Scientist: The target is a phosphatase from Mammaliicoccus: MDKVERIIKTIKAEKNRTDKHFKGIEFNIRQNEVVMIFDYDETVNNVKQDPHYIKHNKDPEWLTLEELEKIQQALHEQNIHFIERRDEFM
The starting binder is a nanobody: QVQLVESGGGLVQAGGSLRLSCAASGSISSINIMGWYRQAPGKERELVAAIGSGGGSTYYADSVKGRFTISRDNAKNTVYLQMNSLKPEDTAVYYCAAYDAGPSKTYWGQGTQVTVSS

This is the structural model for those sequences.
Amino acid sequence: MDKVERIIKTIKAEKNRTDKHFKGIEFNIRQNEVVMIFDYDETVNNVKQDPHYIKHNKDPEWLTLEELEKIQQALHEQNIHFIERRDEFM
Amino acid sequence: QVQLVESGGGLVQAGGSLRLSCAASGSISSINIMGWYRQAPGKERELVAAIGSGGGSTYYADSVKGRFTISRDNAKNTVYLQMNSLKPEDTAVYYCAAYDAGPSKTYWGQGTQVTVSS
């Protein structure tokens, strides 16, 4: 499976997740380095006492600029919320 | 509040090795990424290596690939940078950083000097 296709599939799965409230995607862009972070609304992410409901947030994904463009286009087409950050001090 | 404490810097001959450590404490449960930046005199700070909180997602700058390895000890909330085959060009202050996407905040250590002599 192509990396971009896997990532989009993962984002769709996280959007449908019922044990965590997926908020959207953050892209942190510095020069030519991009990291994609799965963002969750911590105010509604109730961790149940049952261990089967306690899941780690998805790890970040490191992207090329080409991969970034493809993923963002797919998120836009599917109306999935995302933000970009450009941290000049990093 | 997140506190980061670096250790392991020092002076080493070219070709040598050093292992940097960064221990995290405080409100660390929501940290998404930890990593190492470096800044040499007269140069911009650059990201050297980073690791996701789950331990499976890593990044390396091209200049360090194959020589540096980032790892994480979840029990100690500590991130390590194993630096092998060191070159004079690796001389810099190395900063531990941790990123929390919730408040969109980066926490920084105070830095540790690495000096590689030729």
């Amino acid at each position: 499976m192509d990396k971009v296709e896997r990532i989009i599939k993962t984002i769709k799965a996280e959007k449908n997740r019922t044990d965590k409230h997926f908020k959207g995607i953050e892209f942190n862009i510095r020069q030519n380095e991009v990291v994609m972070i799965f963002d969750y609304d911590e105010t509604v992410n109730n961790v149940k006492q049952d261990p089967h409901y306690i899941k780690h947030n998805k790890d970040p994904e490191w992207l090329t600029l080409e991969e970034l463009e493809k993923i963002q286009q797919a998120l836009h087409e599917q109306n999935i919320h995302f933000i970009e950050r450009r941290d000049e001090f990093m | 509040q997140v506190q980061l404490v670096e250790s392991g810097g020092g002076l080493v001959q070219a070709g040598g090795s050093l292992r940097l450590s960064c221990a995290a404490s405080g409100s660390i449960s929501s940290i998404n990424i930890m990593g190492w930046y470096r800044q040499a005199p007269g140069k911009e700070r650059e990201l050297v290596a980073a690791i996701g909180s789950g331990g499976g997602s890593t990044y390396y700058a091209d200049s360090v690939k194959g020589r540096f390895t980032i790892s994480r000890d979840n029990a100690k909330n500590t991130v390590y940078l194993q630096m092998n085959s060191l070159k004079p060009e690796d001389t810099a202050v190395y900063y531990c950083a941790a990123y929390d996407a919730g408040p969109s905040k980066t926490y920084w250590g105070q830095g540790t000097q690495v000096t590689v002599s030729s």
Where do they meet?

Colleague: On target strands bearing Glu26, Glu33, Val35 and Ile37, and loops bearing Asp59, Pro60 and Trp62. Numbering is sequential along each chain, not by an antibody scheme. All structures and outcomes here are computed, with no experimental check. Each candidate is built on the best design so far, the reference.

Scientist: What's the likely effect of G54T, T58D and S104P?

Colleague: Likely a large loss in binding, with no reliable pose. In CDR2, Gly54's backbone hydrogen-bonds to target Asp59 and Thr58 grazes target Trp62; CDR3's Ser104 brushes target Glu26 and Arg85. Proline might constrain CDR3, but any swap could be responsible.

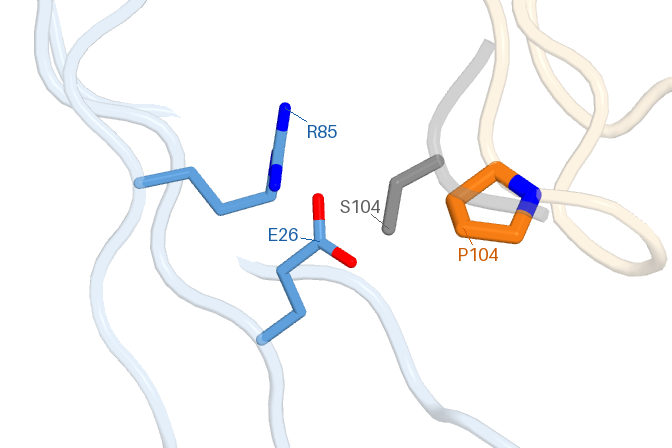
S104P overlaid on the reference pose near Glu26 and Arg85, with the old side chain gray, the new orange and target residues blue. Throughout, dashed lines are the polar contacts of just the one model drawn; the text counts only contacts that most of the models share.

Scientist: Would A50T with G56R be a gain or a loss?

Colleague: A large predicted loss, again without a dependable pose. In CDR2, Ala50 rests against target Trp62 and Gly56's backbone bonds to target Asp59. Branched threonine may crowd the tryptophan, though arginine could also be at fault.

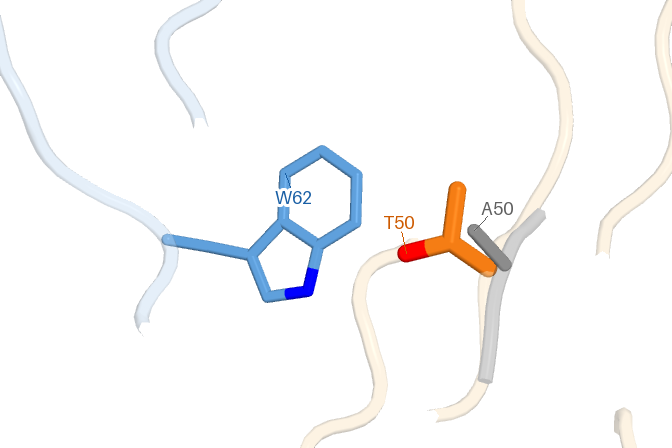
A50T overlaid on the reference pose beside target Trp62.

Scientist: How would binding shift with G56E, G102S and P103R?

Colleague: It would probably strengthen greatly, making this the reference. Glu56 keeps the backbone bond to target Asp59. In CDR3, previously detached positions 102 and 103 now skim the target's acidic Asp39–Glu42 stretch, which plausibly suits serine and arginine. Binder Ser57 and Tyr99 gain hydrogen bonds to target Trp62 and Arg85 respectively, while binder Tyr37 leaves target Arg30. No swap can be credited alone.

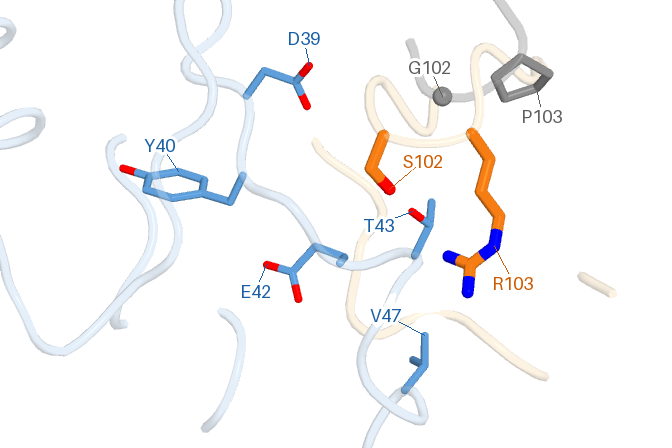
G102S and P103R near target Asp39, Tyr40 and Glu42.

Scientist: Evaluate G26H, Y59M and R103V against the reference.

Colleague: This candidate probably underperforms it. Position 26 in CDR1 stays clear of the target. In CDR2, Met59 retains Tyr59's contact with target Trp62 but lacks the hydroxyl that bonded target Glu33. Val103 loses touch with target Glu42, and the pose shifts.

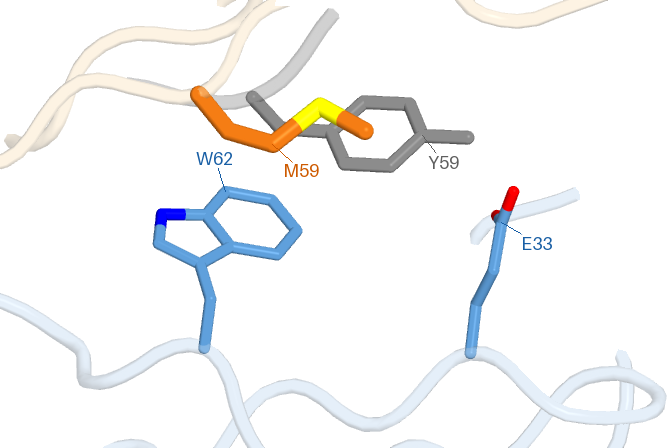
Y59M with target Glu33 and Trp62.

Scientist: Characterise the effect of A50M and E56N.

Colleague: Very unfavourable: predicted binding suffers and no credible pose emerges. Ala50's contact with target Trp62 may leave little room for methionine, but both candidates enlarging it also change position 56, whose backbone bonds target Asp59.

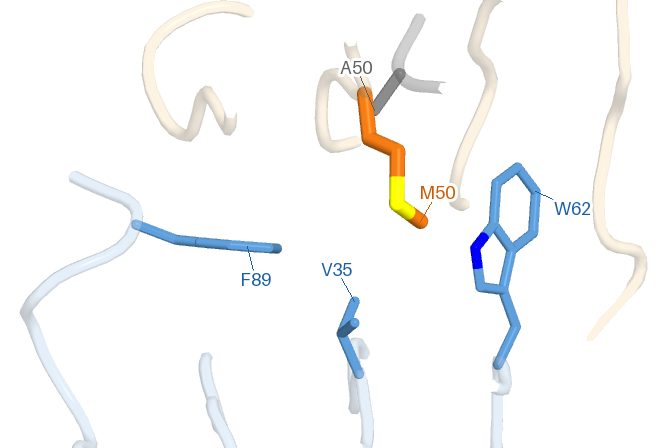
A50M overlaid on the reference pose among target Val35, Trp62 and Phe89.

Scientist: Tag S29K with G52S: better, worse or tie?

Colleague: Worse, by prediction. Lys29 in CDR1 only grazes target Gln49. In CDR2, Ser52 turns glycine's faint contacts into a hydrogen bond with target Asp59 and packing against Pro60, but binder Ser57 loses its backbone bond to Asp59 and its packing on both. The new side chain may displace its neighbour.

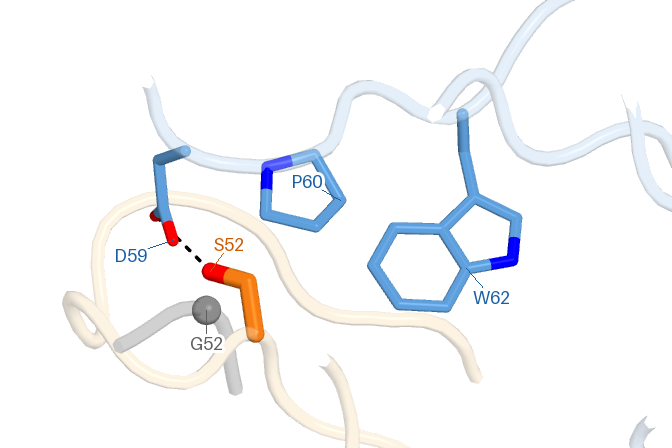
G52S near target Asp59, Pro60 and Trp62.

Scientist: What's the likely effect of T58I and T106Q?

Colleague: Likely no real change, so the reference stays. Position 58 still only brushes target Trp62. CDR3's longer Gln106 settles against target Phe89, and binder Ser104 replaces Tyr99 in bonding target Arg85. Both positions seem peripheral.

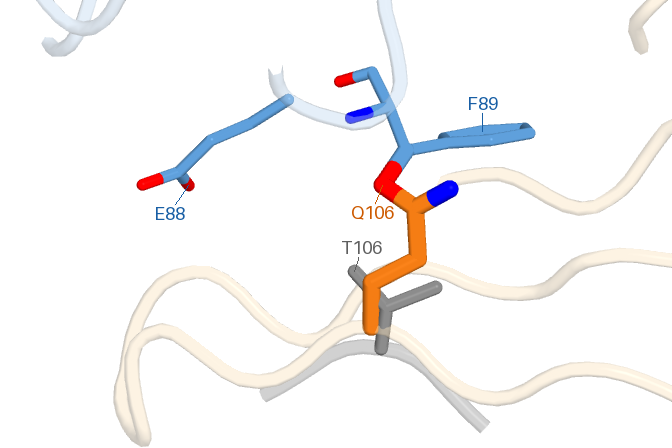
T106Q beside target Glu88 and Phe89.

Scientist: Would S27N, S53M and T58S be a gain or a loss?

Colleague: Neither is predicted, so they aren't kept. CDR1's position 27 stays off the target, and 58 still skims target Trp62. CDR2's Met53 preserves serine's bond to target Asp59, presumably because the backbone makes it.

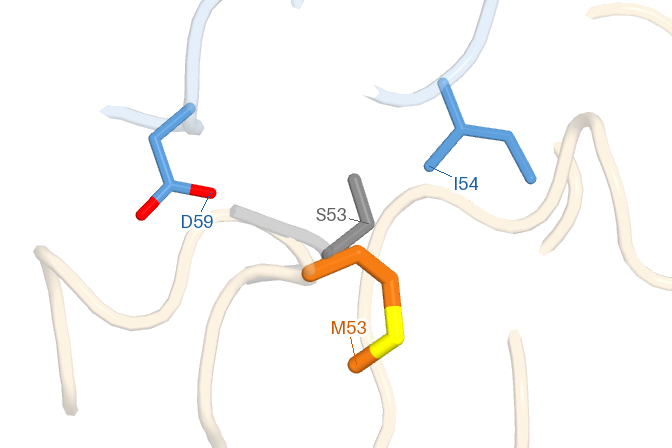
S53M beside target Ile54 and Asp59.

Scientist: How would binding shift with A101K and R103Q?

Colleague: It would likely weaken. Where CDR3's Ala101 made slight contact, lysine lies against target Ile37 and forms salt bridges with Glu26 and Asp39. However, Gln103 loses target Glu42, and binder Asn32 leaves target Ile37. The salt bridges may not repay those losses and the cost of stripping water from the charges.

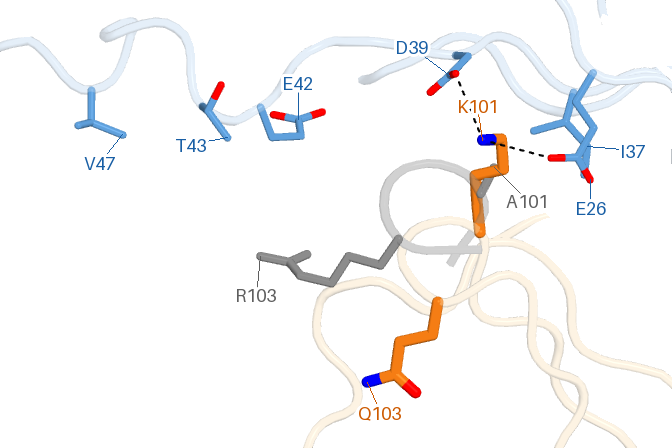
A101K and R103Q near target Glu26, Ile37, Asp39 and Glu42.

Scientist: Evaluate Y99F with S102A against the reference.

Colleague: It probably underperforms. Both swaps remove CDR3 hydroxyls. Phe99 keeps target Ile37 but loses tyrosine's hydrogen bonds to Glu26 and Arg85, and Ala102 no longer reaches target Asp39, Tyr40 or Glu42. This charged surface seems to prefer polar groups.

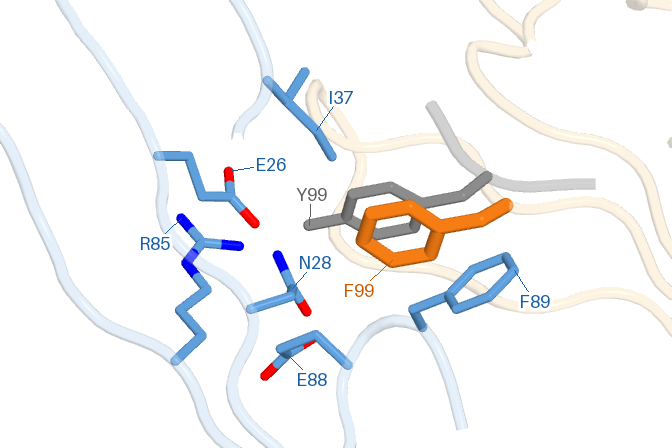
Y99F near target Glu26, Ile37 and Arg85.

Scientist: Characterise I33V, E56G and S104G.

Colleague: Unfavourable: modelled binding suffers. In CDR1, the shorter Val33 touches target Pro60 and Trp62 but gives up isoleucine's hold on Val35, Ile37 and Phe89. Positions 56 and 104 keep their contacts, so lost hydrophobic packing is a plausible cause.

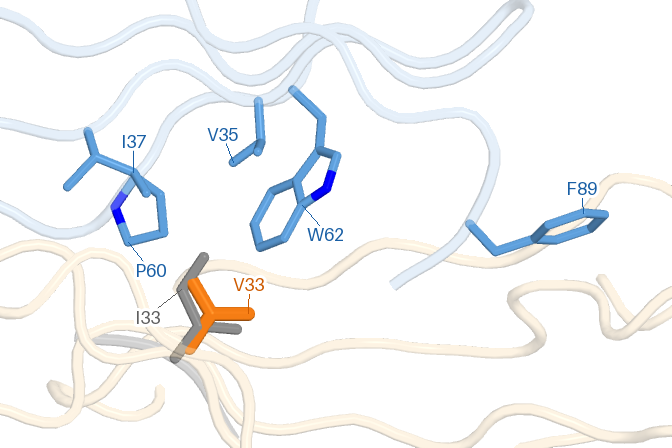
I33V among target Val35, Ile37, Pro60, Trp62 and Phe89.

Scientist: Tag I28W with G54L: better, worse or tie?

Colleague: Better, by prediction, and it becomes the reference. Ile28 in CDR1 had no lasting contact, whereas tryptophan meets target Ile54. Binder Leu54 keeps glycine's backbone bond to target Asp59 and lies along target Ile54 and His56 through Asp59. Binder Ser29 gains hydrogen bonds to target Glu42 and the Lys55 backbone, though Tyr99 releases target Arg85. Covering more of this loop probably helps.

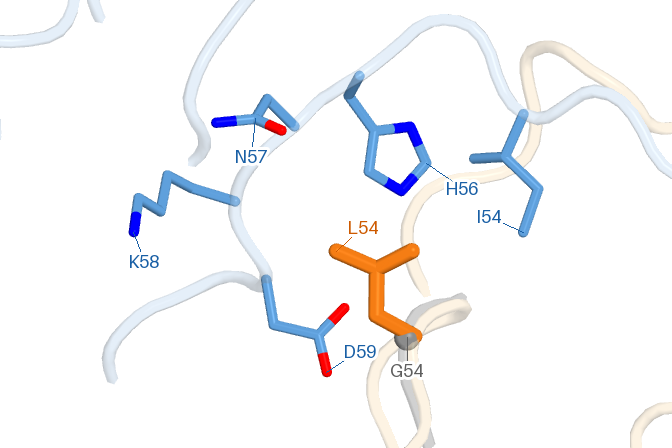
G54L against target Ile54, His56, Asn57, Lys58 and Asp59.

Scientist: What's the likely effect of N32G and Y99S?

Colleague: Likely a large loss, with no trustworthy pose. Binder Asn32, in CDR1, and Tyr99 both cover target Ile37, and Tyr99 also bonds target Glu26. Shrinking both probably leaves that strand poorly covered.

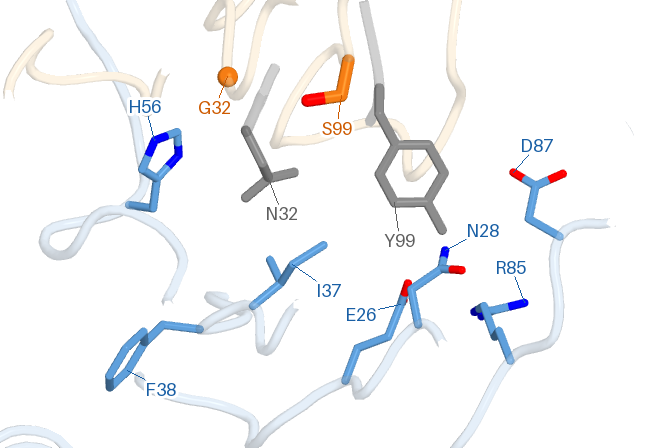
Y99S and N32G overlaid on the reference pose near target Glu26, Ile37 and His56.

Scientist: Would I31E with Y59M be a gain or a loss?

Colleague: A predicted loss. CDR1's position 31 grazes target His56 either way. Met59 touches target Glu33 and Trp62 but again offers no hydrogen bond to Glu33. Binder Ser29 also loses its grip on target Glu42, Tyr53 and Lys55, so either swap could matter.

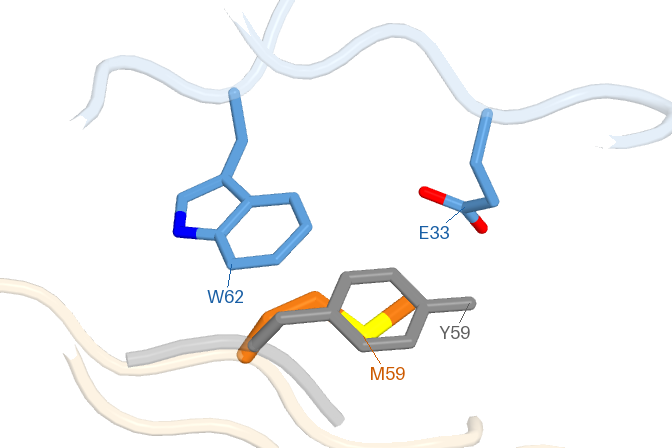
Y59M beside target Glu33 and Trp62.

Scientist: How would binding shift with G35R and S104G?

Colleague: It would probably strengthen, giving a new reference. Gly35 in CDR1 had no steady contact; arginine forms a salt bridge with target Glu33, despite the like charge of target Arg30 nearby. Binder Tyr59 switches from Glu33 to the backbone of target Asn32, and Gly104 gives up serine's bond to target Arg85. The salt bridge is the likelier contributor, though it isn't isolated.

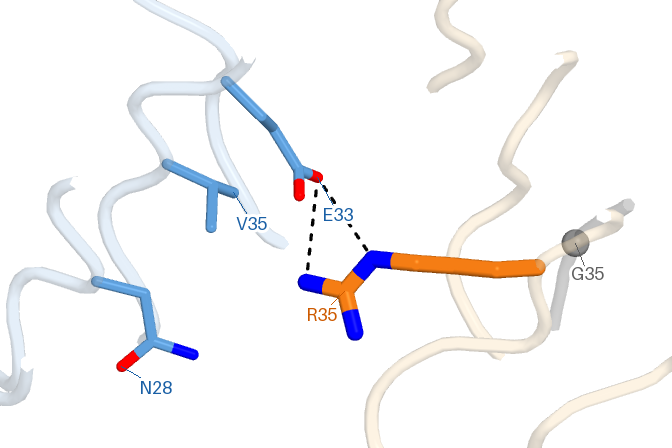
G35R near target Asn28, Glu33 and Val35.

Scientist: Evaluate S30T with Y99G against the reference.

Colleague: It probably underperforms. CDR1's Thr30 presses on target Lys55, which serine only brushed, but Gly99 forfeits tyrosine's bond to target Glu26 and its packing against Asn28 and Ile37. Every candidate replacing Tyr99 has fallen behind, always alongside another swap.

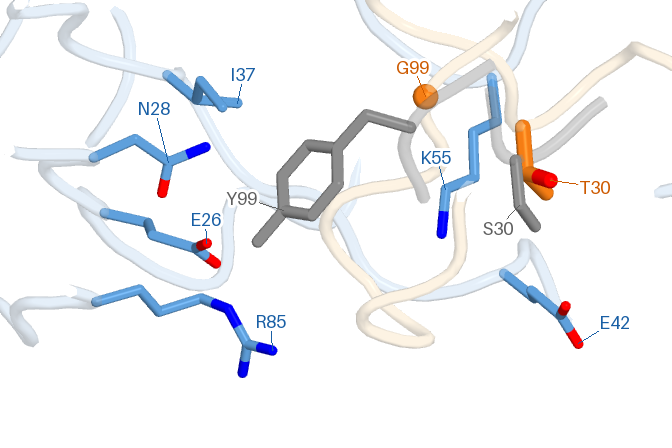
Y99G and S30T with target Glu26, Asn28, Ile37 and Lys55.

Scientist: Characterise S29G, G52L and E56Y.

Colleague: Very unfavourable: predicted binding suffers, with no convincing pose. Gly29 removes the hydroxyl available to target Glu42. Leu52 adds bulk where glycine sits by target Asp59, Pro60 and Trp62, and Tyr56 puts a ring beside Asp59. Crowding is plausible, but the cause is unresolved.

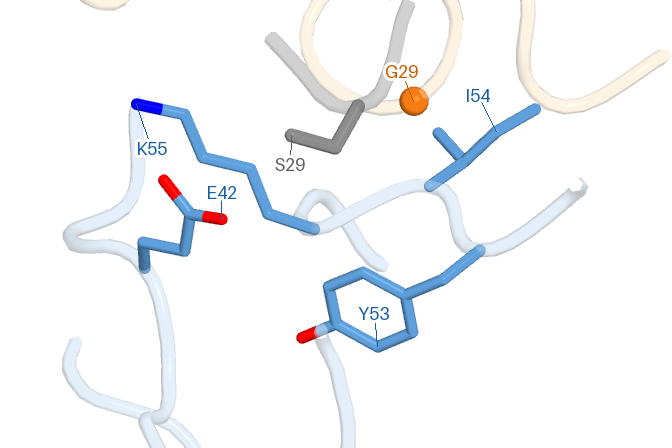
S29G overlaid on the reference pose near target Glu42, Tyr53 and Lys55.

Scientist: Which design comes out best?

Colleague: The one carrying I28W, G35R, G54L, G56E, G102S, P103R and S104G, predicted to bind far better than the start: QVQLVESGGGLVQAGGSLRLSCAASGSWSSINIMRWYRQAPGKERELVAAIGSLGESTYYADSVKGRFTISRDNAKNTVYLQMNSLKPEDTAVYYCAAYDASRGKTYWGQGTQVTVSS

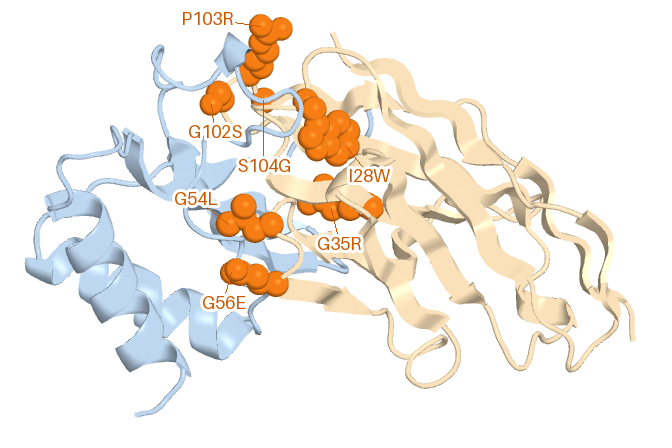
The final complex, target pale blue and binder pale orange, with changed side chains as orange spheres.

Scientist: So what does this target want from a binder?

Colleague: The predictions favour a CDR2 backbone, positions 53 to 57, that hydrogen-bonds target Asp59, with Leu54 and CDR1's Trp28 supplying hydrophobic bulk against the same loop. They favour binder Ile33 over target Val35, Ile37 and Pro60, Asn32 against Ile37, and Tyr99 offering a ring to Ile37 and a hydroxyl to Glu26. The target's acids suit polar partners: Arg35 for Glu33, Ser29 for Glu42 and Ser102 for Asp39. Binder Tyr59 covers target Trp62, and framework Tyr37, Arg45 and Trp108 meet target Phe89.

Since swaps come in groups, the cautions are inferences: avoid enlarging binder Ala50 or Gly52, shortening Ile33, or replacing Tyr59, Tyr99 or Arg103. Judge any new hydrogen bond or salt bridge together with the contacts lost around it.